# Mutating a minibinder against a DUF2019 protein

The target is a DUF2019 domain-containing protein from Bacillales.

Target sequence: MEINNLVENCIKSAIEFGVATYEAGESARKRNHLYDKNFKNFKTLKSLGSKGIDELEKLLEHSSDYVKYSAATHLLSVKEEKAKMVLNRLVSKPKGFGFNVDMLIIEWDQGNLREYLG

Starting binder: MTEAERSRLAGQIQEGSDPDDAATLSDSELRFLAITHLGADDDEESVDAAIELYAEGLGALSAEELRARYDRYHS

Modelled complex:
């Protein structure tokens, strides 16, 4: 029960951040808050160990691209090939979303972000 | 870049964040925030600040390369 609630919170926060940032054009104040909330949710899910990682892998199949993006981001350190397969399909998405997916892959491939996303 | 300049740029891209969180961001966190907050409706000042902070954070691209890529996606 507790892990299912955390998964639902991850889904909600990923969609809230993605919509606010890439569709609604919300203020920086609101987008930054939603980013922090979503990042914390996914880090918490990942911190549960193998059970959390299994749930993140399921989220790679979610219907929302924003959920897929967050799940793949947090799987890069432990399931790199699976995560990159998903991210590579998202790079073609328009405007700021596709740009940010592209930058994540570039930074990761250069060896950056290991501490931040580890 | 000076510490004062870095703090000013971080403040520009962290507007509205919890004050306790914004004051303690590491260089890697600032670099990632810079690239994940370049959205569709950012004003030019915010875009400039994010690019400058990214380049100082030793991102994979120079500021010029990042700007060119940003412009292509947003053209």

All structures and effects on binding described here are computed predictions, not measurements.

## Q14F

What happens when binder loop residue Q14 becomes phenylalanine? Predicted affinity falls sharply, and the starting design remains the incumbent. Q14 only grazes target N32, yet the candidate cannot be placed reliably on the target. So marginal a contact does not explain the loss.

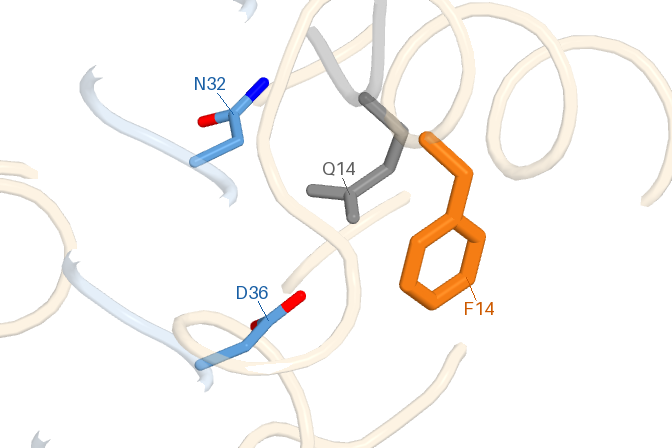
Q14F laid onto the earlier pose, with the old side chain in gray, the new one in orange and target N32 and D36 in blue. Throughout, dashed lines are the polar contacts of just the one model drawn; the description keeps to bonds found in a majority of the models.

## E15Y

How does tyrosine fare at the next loop position? E15Y underperforms badly in silico and is dropped. E15 hydrogen-bonds to target N32 through its backbone, whereas the candidate has no dependable binding mode. Tyrosine offers the same backbone atoms, so the cause is unclear.

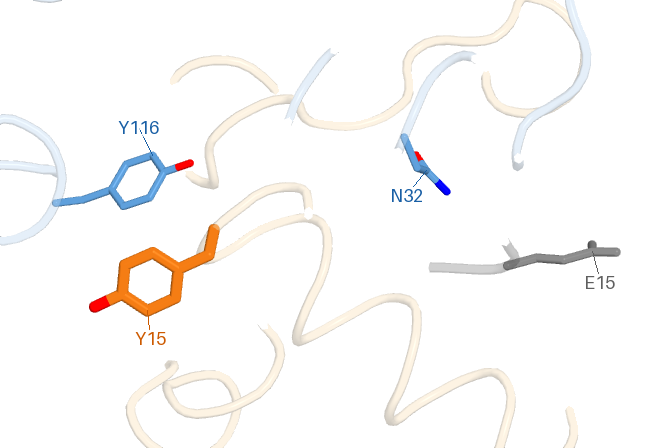
E15Y laid onto the earlier pose, with target N32 and Y116.

## R69I

What does R69I do in the binder's helix 5? It ranks far lower than the incumbent. R69 forms a salt bridge with target D102 and rests against I106; with isoleucine, no convincing complex emerges. A short, uncharged side chain cannot pair with aspartate, which probably contributes.

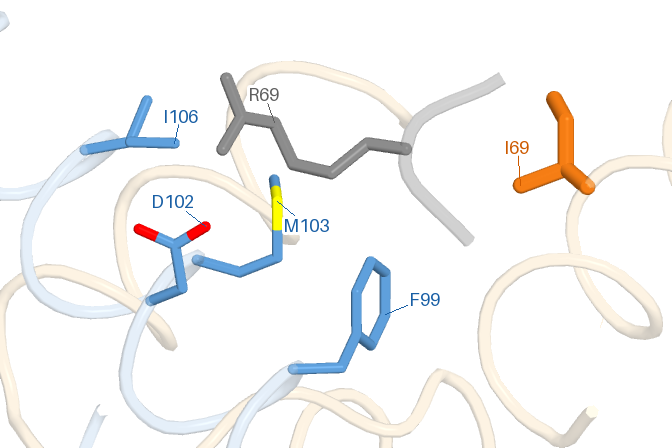
R69I laid onto the earlier pose, with target F99, D102, M103 and I106.

## F32L, A60T and H74F

What follows from combining F32L in helix 3, A60T in a loop and H74F in helix 5? Predicted affinity rises, and all three are carried forward in a new incumbent.

L32 keeps phenylalanine's contacts with target L104 and L113 and adds Y35. A60 touched target Q110 and made a backbone hydrogen bond to E107; T60, which brings a hydroxyl group, keeps Q110 and bonds to both E107 and N112. F74 retains target K95 and adds G96. The binder also shifts, with its S17 gaining a hydrogen bond to target N32 as its E15 loses one. No single mutation can take the credit.

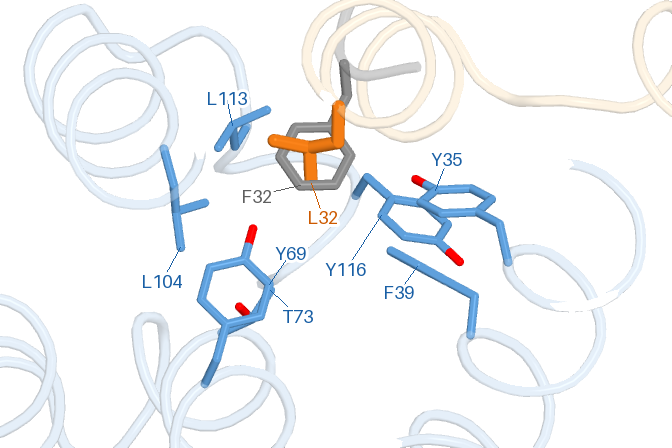
F32L among target residues including Y35, L104 and L113.

## A40W

How does tryptophan compare with alanine at position 40 in helix 3? A40W is predicted to be deleterious and is not kept. Both residues lie against target R31, but binder D42 loses its salt bridge to that arginine, and binder D41 loses target T21 and Y22. The bulky ring may displace its neighbors, outweighing gains elsewhere.

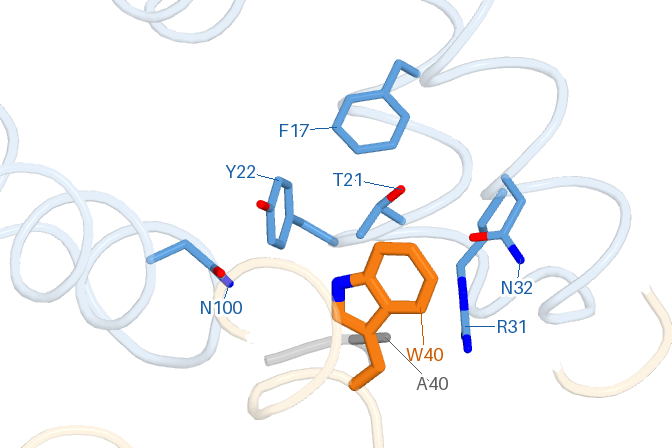
A40W with target residues including T21, Y22 and R31.

## G39A

What does a methyl group change at the adjacent G39? G39A outperforms the incumbent in silico and replaces it. Glycine only brushes target Y22, G96 and F99, while alanine sits against G96 and F99. Binder F74 now reaches target F99 too. The methyl plausibly fills a small hydrophobic gap, and alanine also favors a helix more than glycine does.

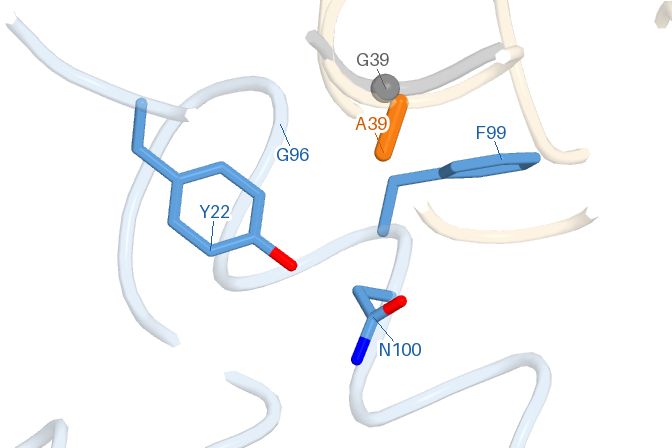
G39A with target Y22, G96, F99 and N100.

## T36I

What is the effect of T36I in helix 3? Predicted affinity is lower, so threonine stays. Isoleucine keeps the contact with target F17 and adds Y35, but hydrogen bonds from binder S17 to target N32 and binder E29 to target Y35 disappear. The larger side chain may disturb the surrounding fit.

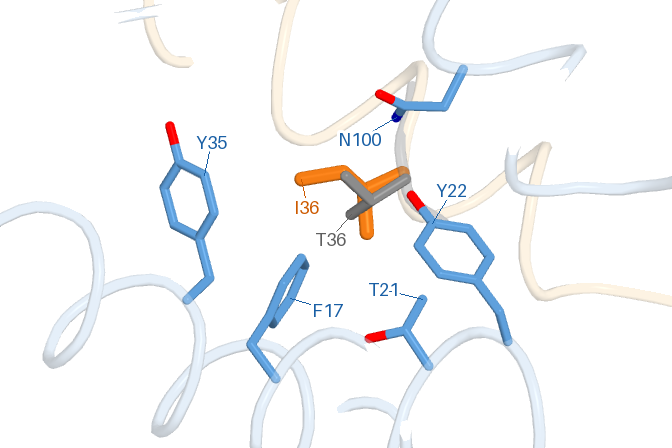
T36I with target residues including F17 and Y35.

## L33V

Where does valine at helix 3 position 33 leave the design? L33V ranks far lower than the incumbent. Leucine touches target N32 and Y35, while valine reaches only Y35, and binder S17 and E29 again lose their hydrogen bonds. Valine's shorter reach and weaker helix preference may both matter.

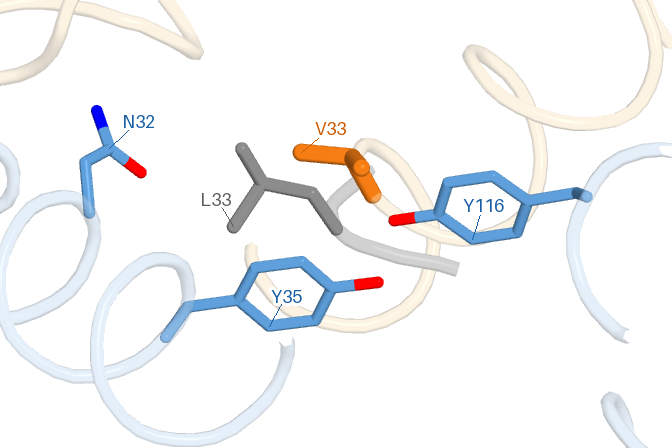
L33V with target N32, Y35 and Y116.

## Q14F, L32F and Y73H

How do Q14F, the reversal L32F and Y73H in helix 5 act together? The set is predicted to be strongly deleterious and is discarded. F14 skims target N32, and F32 trades target L113 for T73 and Y116. H73 loses tyrosine's hydrogen bond to the target V91 backbone and its packing against K95, though it bonds to F99 and D102. The individual effects cannot be separated.

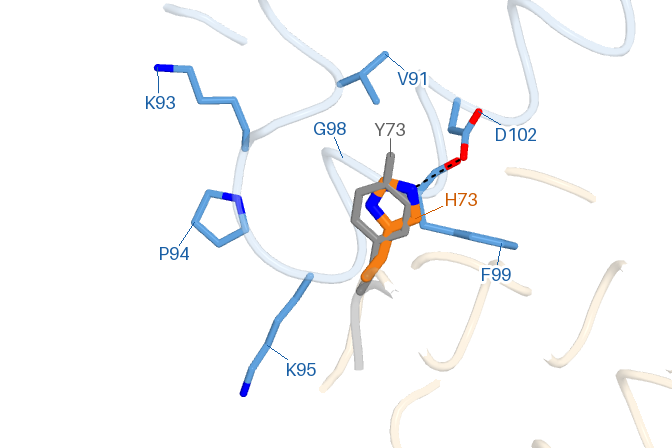
Y73H with target residues including V91, K95, F99 and D102.

## L32F, L66V and Y73H

What if L32F and Y73H come with L66V in helix 5? Predicted affinity falls far below the incumbent's. Positions 32 and 73 change much as before, while V66 keeps target F99 but loses leucine's contact with M103. Suspicion falls on the mutations shared with the previous candidate, although neither is tested alone.

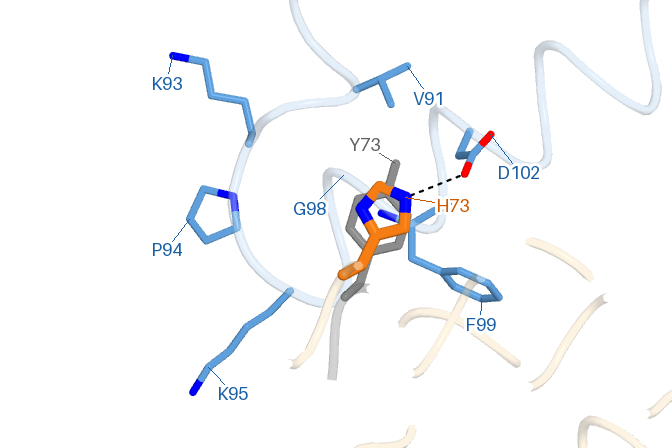
Y73H in this combination, with target residues including V91, G98, F99 and D102.

## Q14F on the incumbent

What does Q14F do alone in the present background? It is predicted to be about neutral, and the incumbent stands. Q14 has no consistent partner here; F14 leans on target N32, while binder S17 loses its hydrogen bond to that residue. The changes may offset each other. The contrast with the first candidate shows how much a mutation's effect can depend on its background.

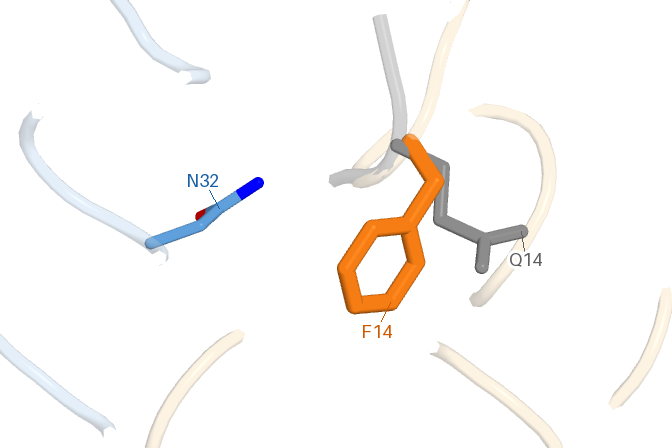
Q14F beside target N32.

## G57V

How does the design respond to G57V in helix 4? It underperforms in silico, so glycine remains. Neither residue consistently touches the target, and binder I35 gains a contact with target E107. The interface contacts leave this result unexplained.

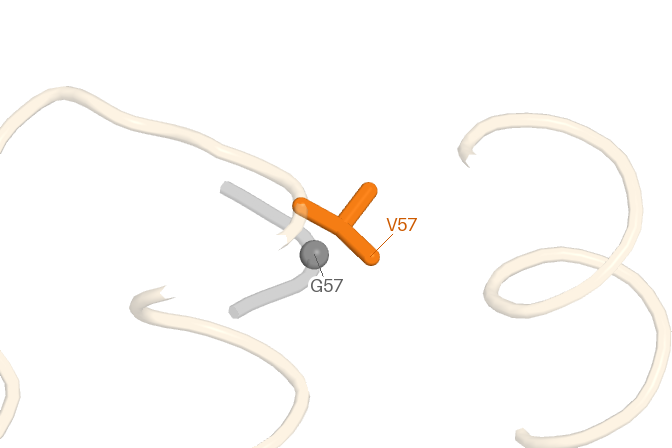
G57V, with no target residue near enough to draw.

## L33F

What comes of an aromatic ring at position 33? With L33F, predicted affinity is lower than the incumbent's. Phenylalanine touches target N32 and Y35 as leucine does, but binder E29 loses its backbone hydrogen bond to target Y35. Together with L33V, this suggests a site suited to leucine's size and shape.

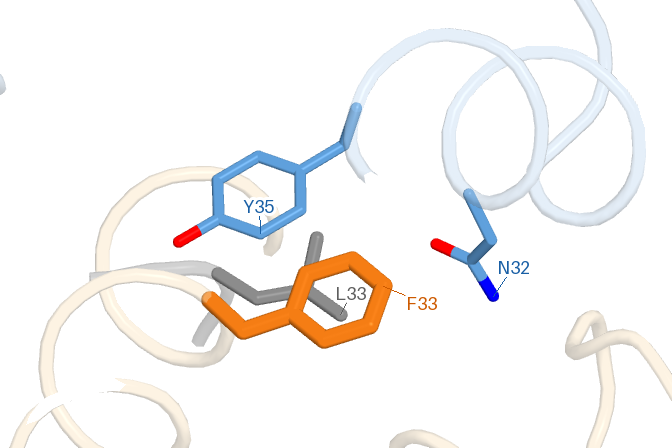
L33F with target N32 and Y35.

## R31Q, L66Y and R69Q

How does R31Q in helix 3 fare alongside L66Y and R69Q? The candidate ranks far lower and is set aside. In the incumbent, R31 and R69 form salt bridges with target E107 and D102 respectively, and L66 lies against target F99 and M103. The candidate yields no trustworthy pose. Losing both positive charges is a plausible cause, but the larger Y66 could also contribute.

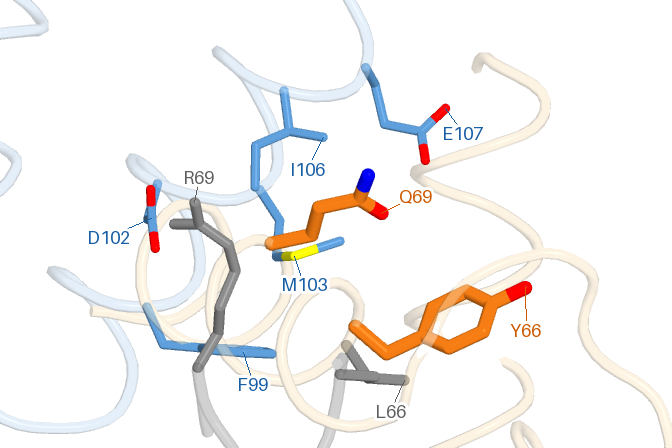
R69Q and L66Y laid onto the earlier pose, with target residues including F99, D102 and M103.

## H37Y

What happens when H37 in helix 3 becomes tyrosine? Predicted affinity falls, and histidine is retained. H37 touches target A28 and hydrogen-bonds to N32, whereas Y37 only grazes target A28 and R31. Tyrosine's longer side chain probably cannot put a polar group where histidine does.

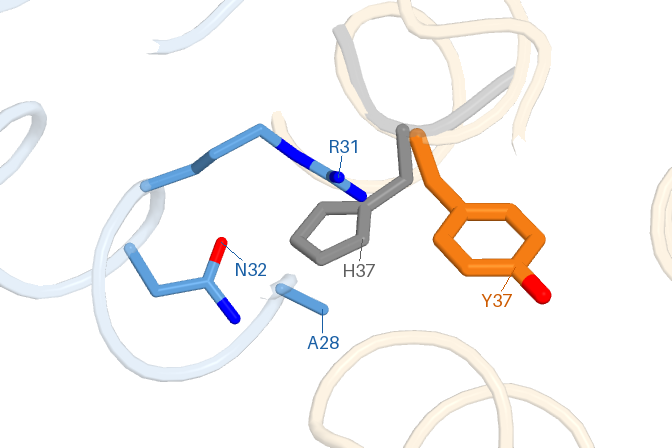
H37Y with target A28, R31 and N32.

## T60H

How does histidine compare with threonine at loop position 60? T60H underperforms the incumbent by a wide margin in silico. It still touches target E107 and Q110 and bonds to N112, but the hydrogen bond to E107 is gone. Binder R31 also loses target L113. Threonine's compact shape may be what allows both bonds at once.

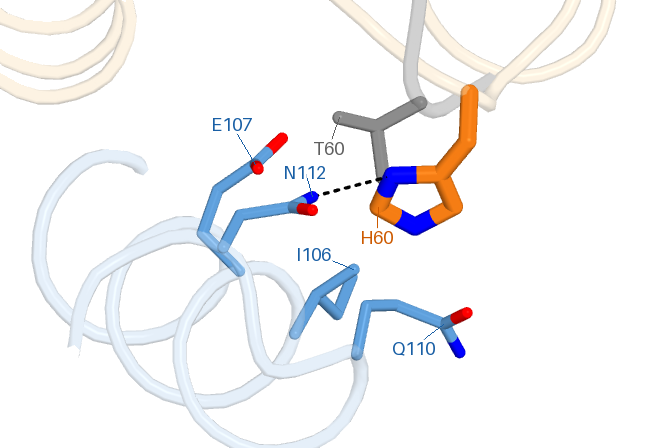
T60H with target I106, E107, Q110 and N112.

## E15H, L38Y and L58E

What results from E15H in the loop, L38Y in helix 3 and L58E in helix 4? Predicted affinity is much lower, and none is kept. The binder shifts, and position 15 exchanges a faint contact with target A28 for packing against R29. Y38 loses leucine's contact with target F99, and E58 loses light contacts with target M103 and E107. Removing the leucines may unsettle the fit, though no cause is isolated.

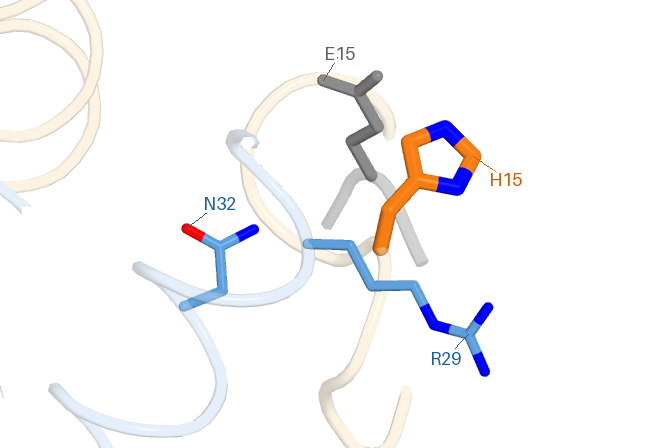
E15H with target R29 and N32, the old binder laid onto the new pose.

## T60Q, R72Y and Y73S

Where does T60Q rank when joined by R72Y and Y73S in helix 5? It ranks far lower than the incumbent. Q60 keeps target Q110 and N112 but loses E107. Y72 gives up arginine's salt bridge to target D102. S73 keeps a backbone bond to target K95 and contact with F99, but loses V91, G98 and D102. Any of these losses could matter.

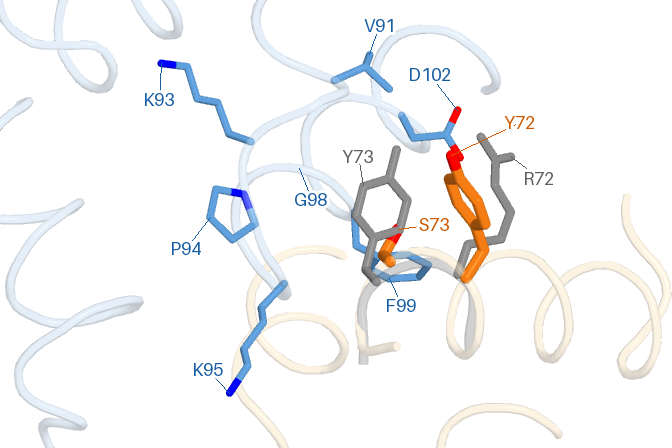
Y73S and R72Y with target residues including V91, K95, F99 and D102.

## R31F

What does phenylalanine do in place of binder R31? R31F is predicted to be strongly deleterious, so arginine stays. It forms a salt bridge with target E107 and lies along N112 and L113, while phenylalanine merely touches E107. Arginine's charge and long, flexible reach probably both suit this site.

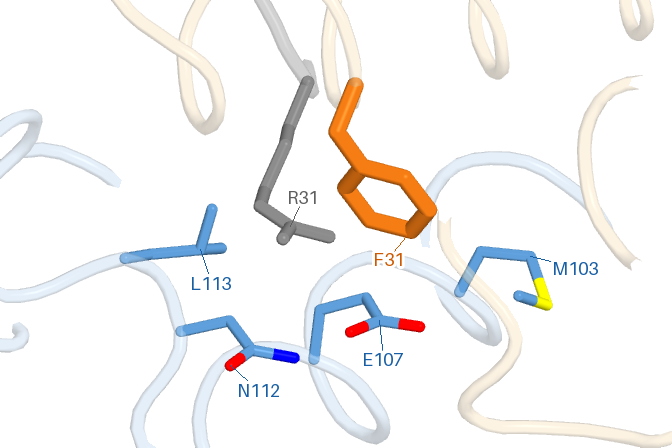
R31F with target M103, E107, N112 and L113.

## The resulting design: F32L, G39A, A60T and H74F

The best design carries these four mutations. Its predicted affinity is far higher than that of the starting binder, and its interface is modelled with confidence.

Final binder: MTEAERSRLAGQIQEGSDPDDAATLSDSELRLLAITHLAADDDEESVDAAIELYAEGLGTLSAEELRARYDRYFS

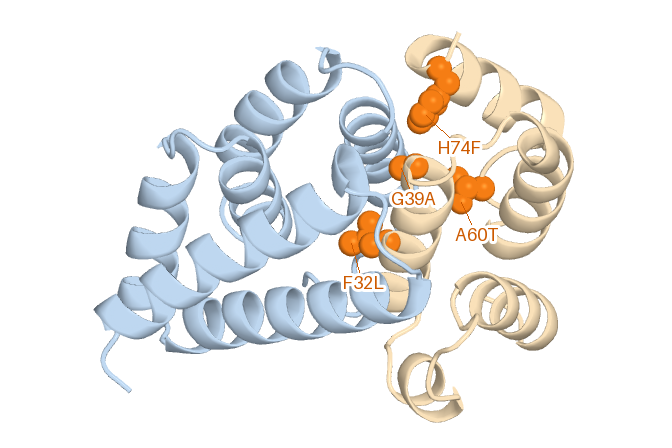
The final complex, with the target in pale blue, the binder in pale orange and side chains that differ from the start as orange spheres.

## What this target wants from a binder

The predictions favor an interface carried by binder helices 3 and 5 and the loop around position 60. Binder I35, L38, A39, L61, L66, Y70 and F74 cover the hydrophobic patch around target F99 and M103, with alanine preferred to glycine at 39. Binder L32 and L33 meet target Y35, and leucine at 33 ranks above both valine and phenylalanine.

Around this core, the models favor arginines at binder positions 31 and 69, and possibly 72, facing target E107 and D102. They also favor compact hydrogen-bonding residues: binder T60 toward target E107 and N112, and binder H37 toward target N32. Binder L32, Y73 and F74 appear well suited, although their evidence comes only from combined mutations.

The predictions argue against removing those positive charges or adding bulk at binder positions 36, 37, 40 and 57, or beyond threonine at 60. Extra hydrophobic surface seems most useful where it fills a gap while leaving neighboring hydrogen bonds and salt bridges intact.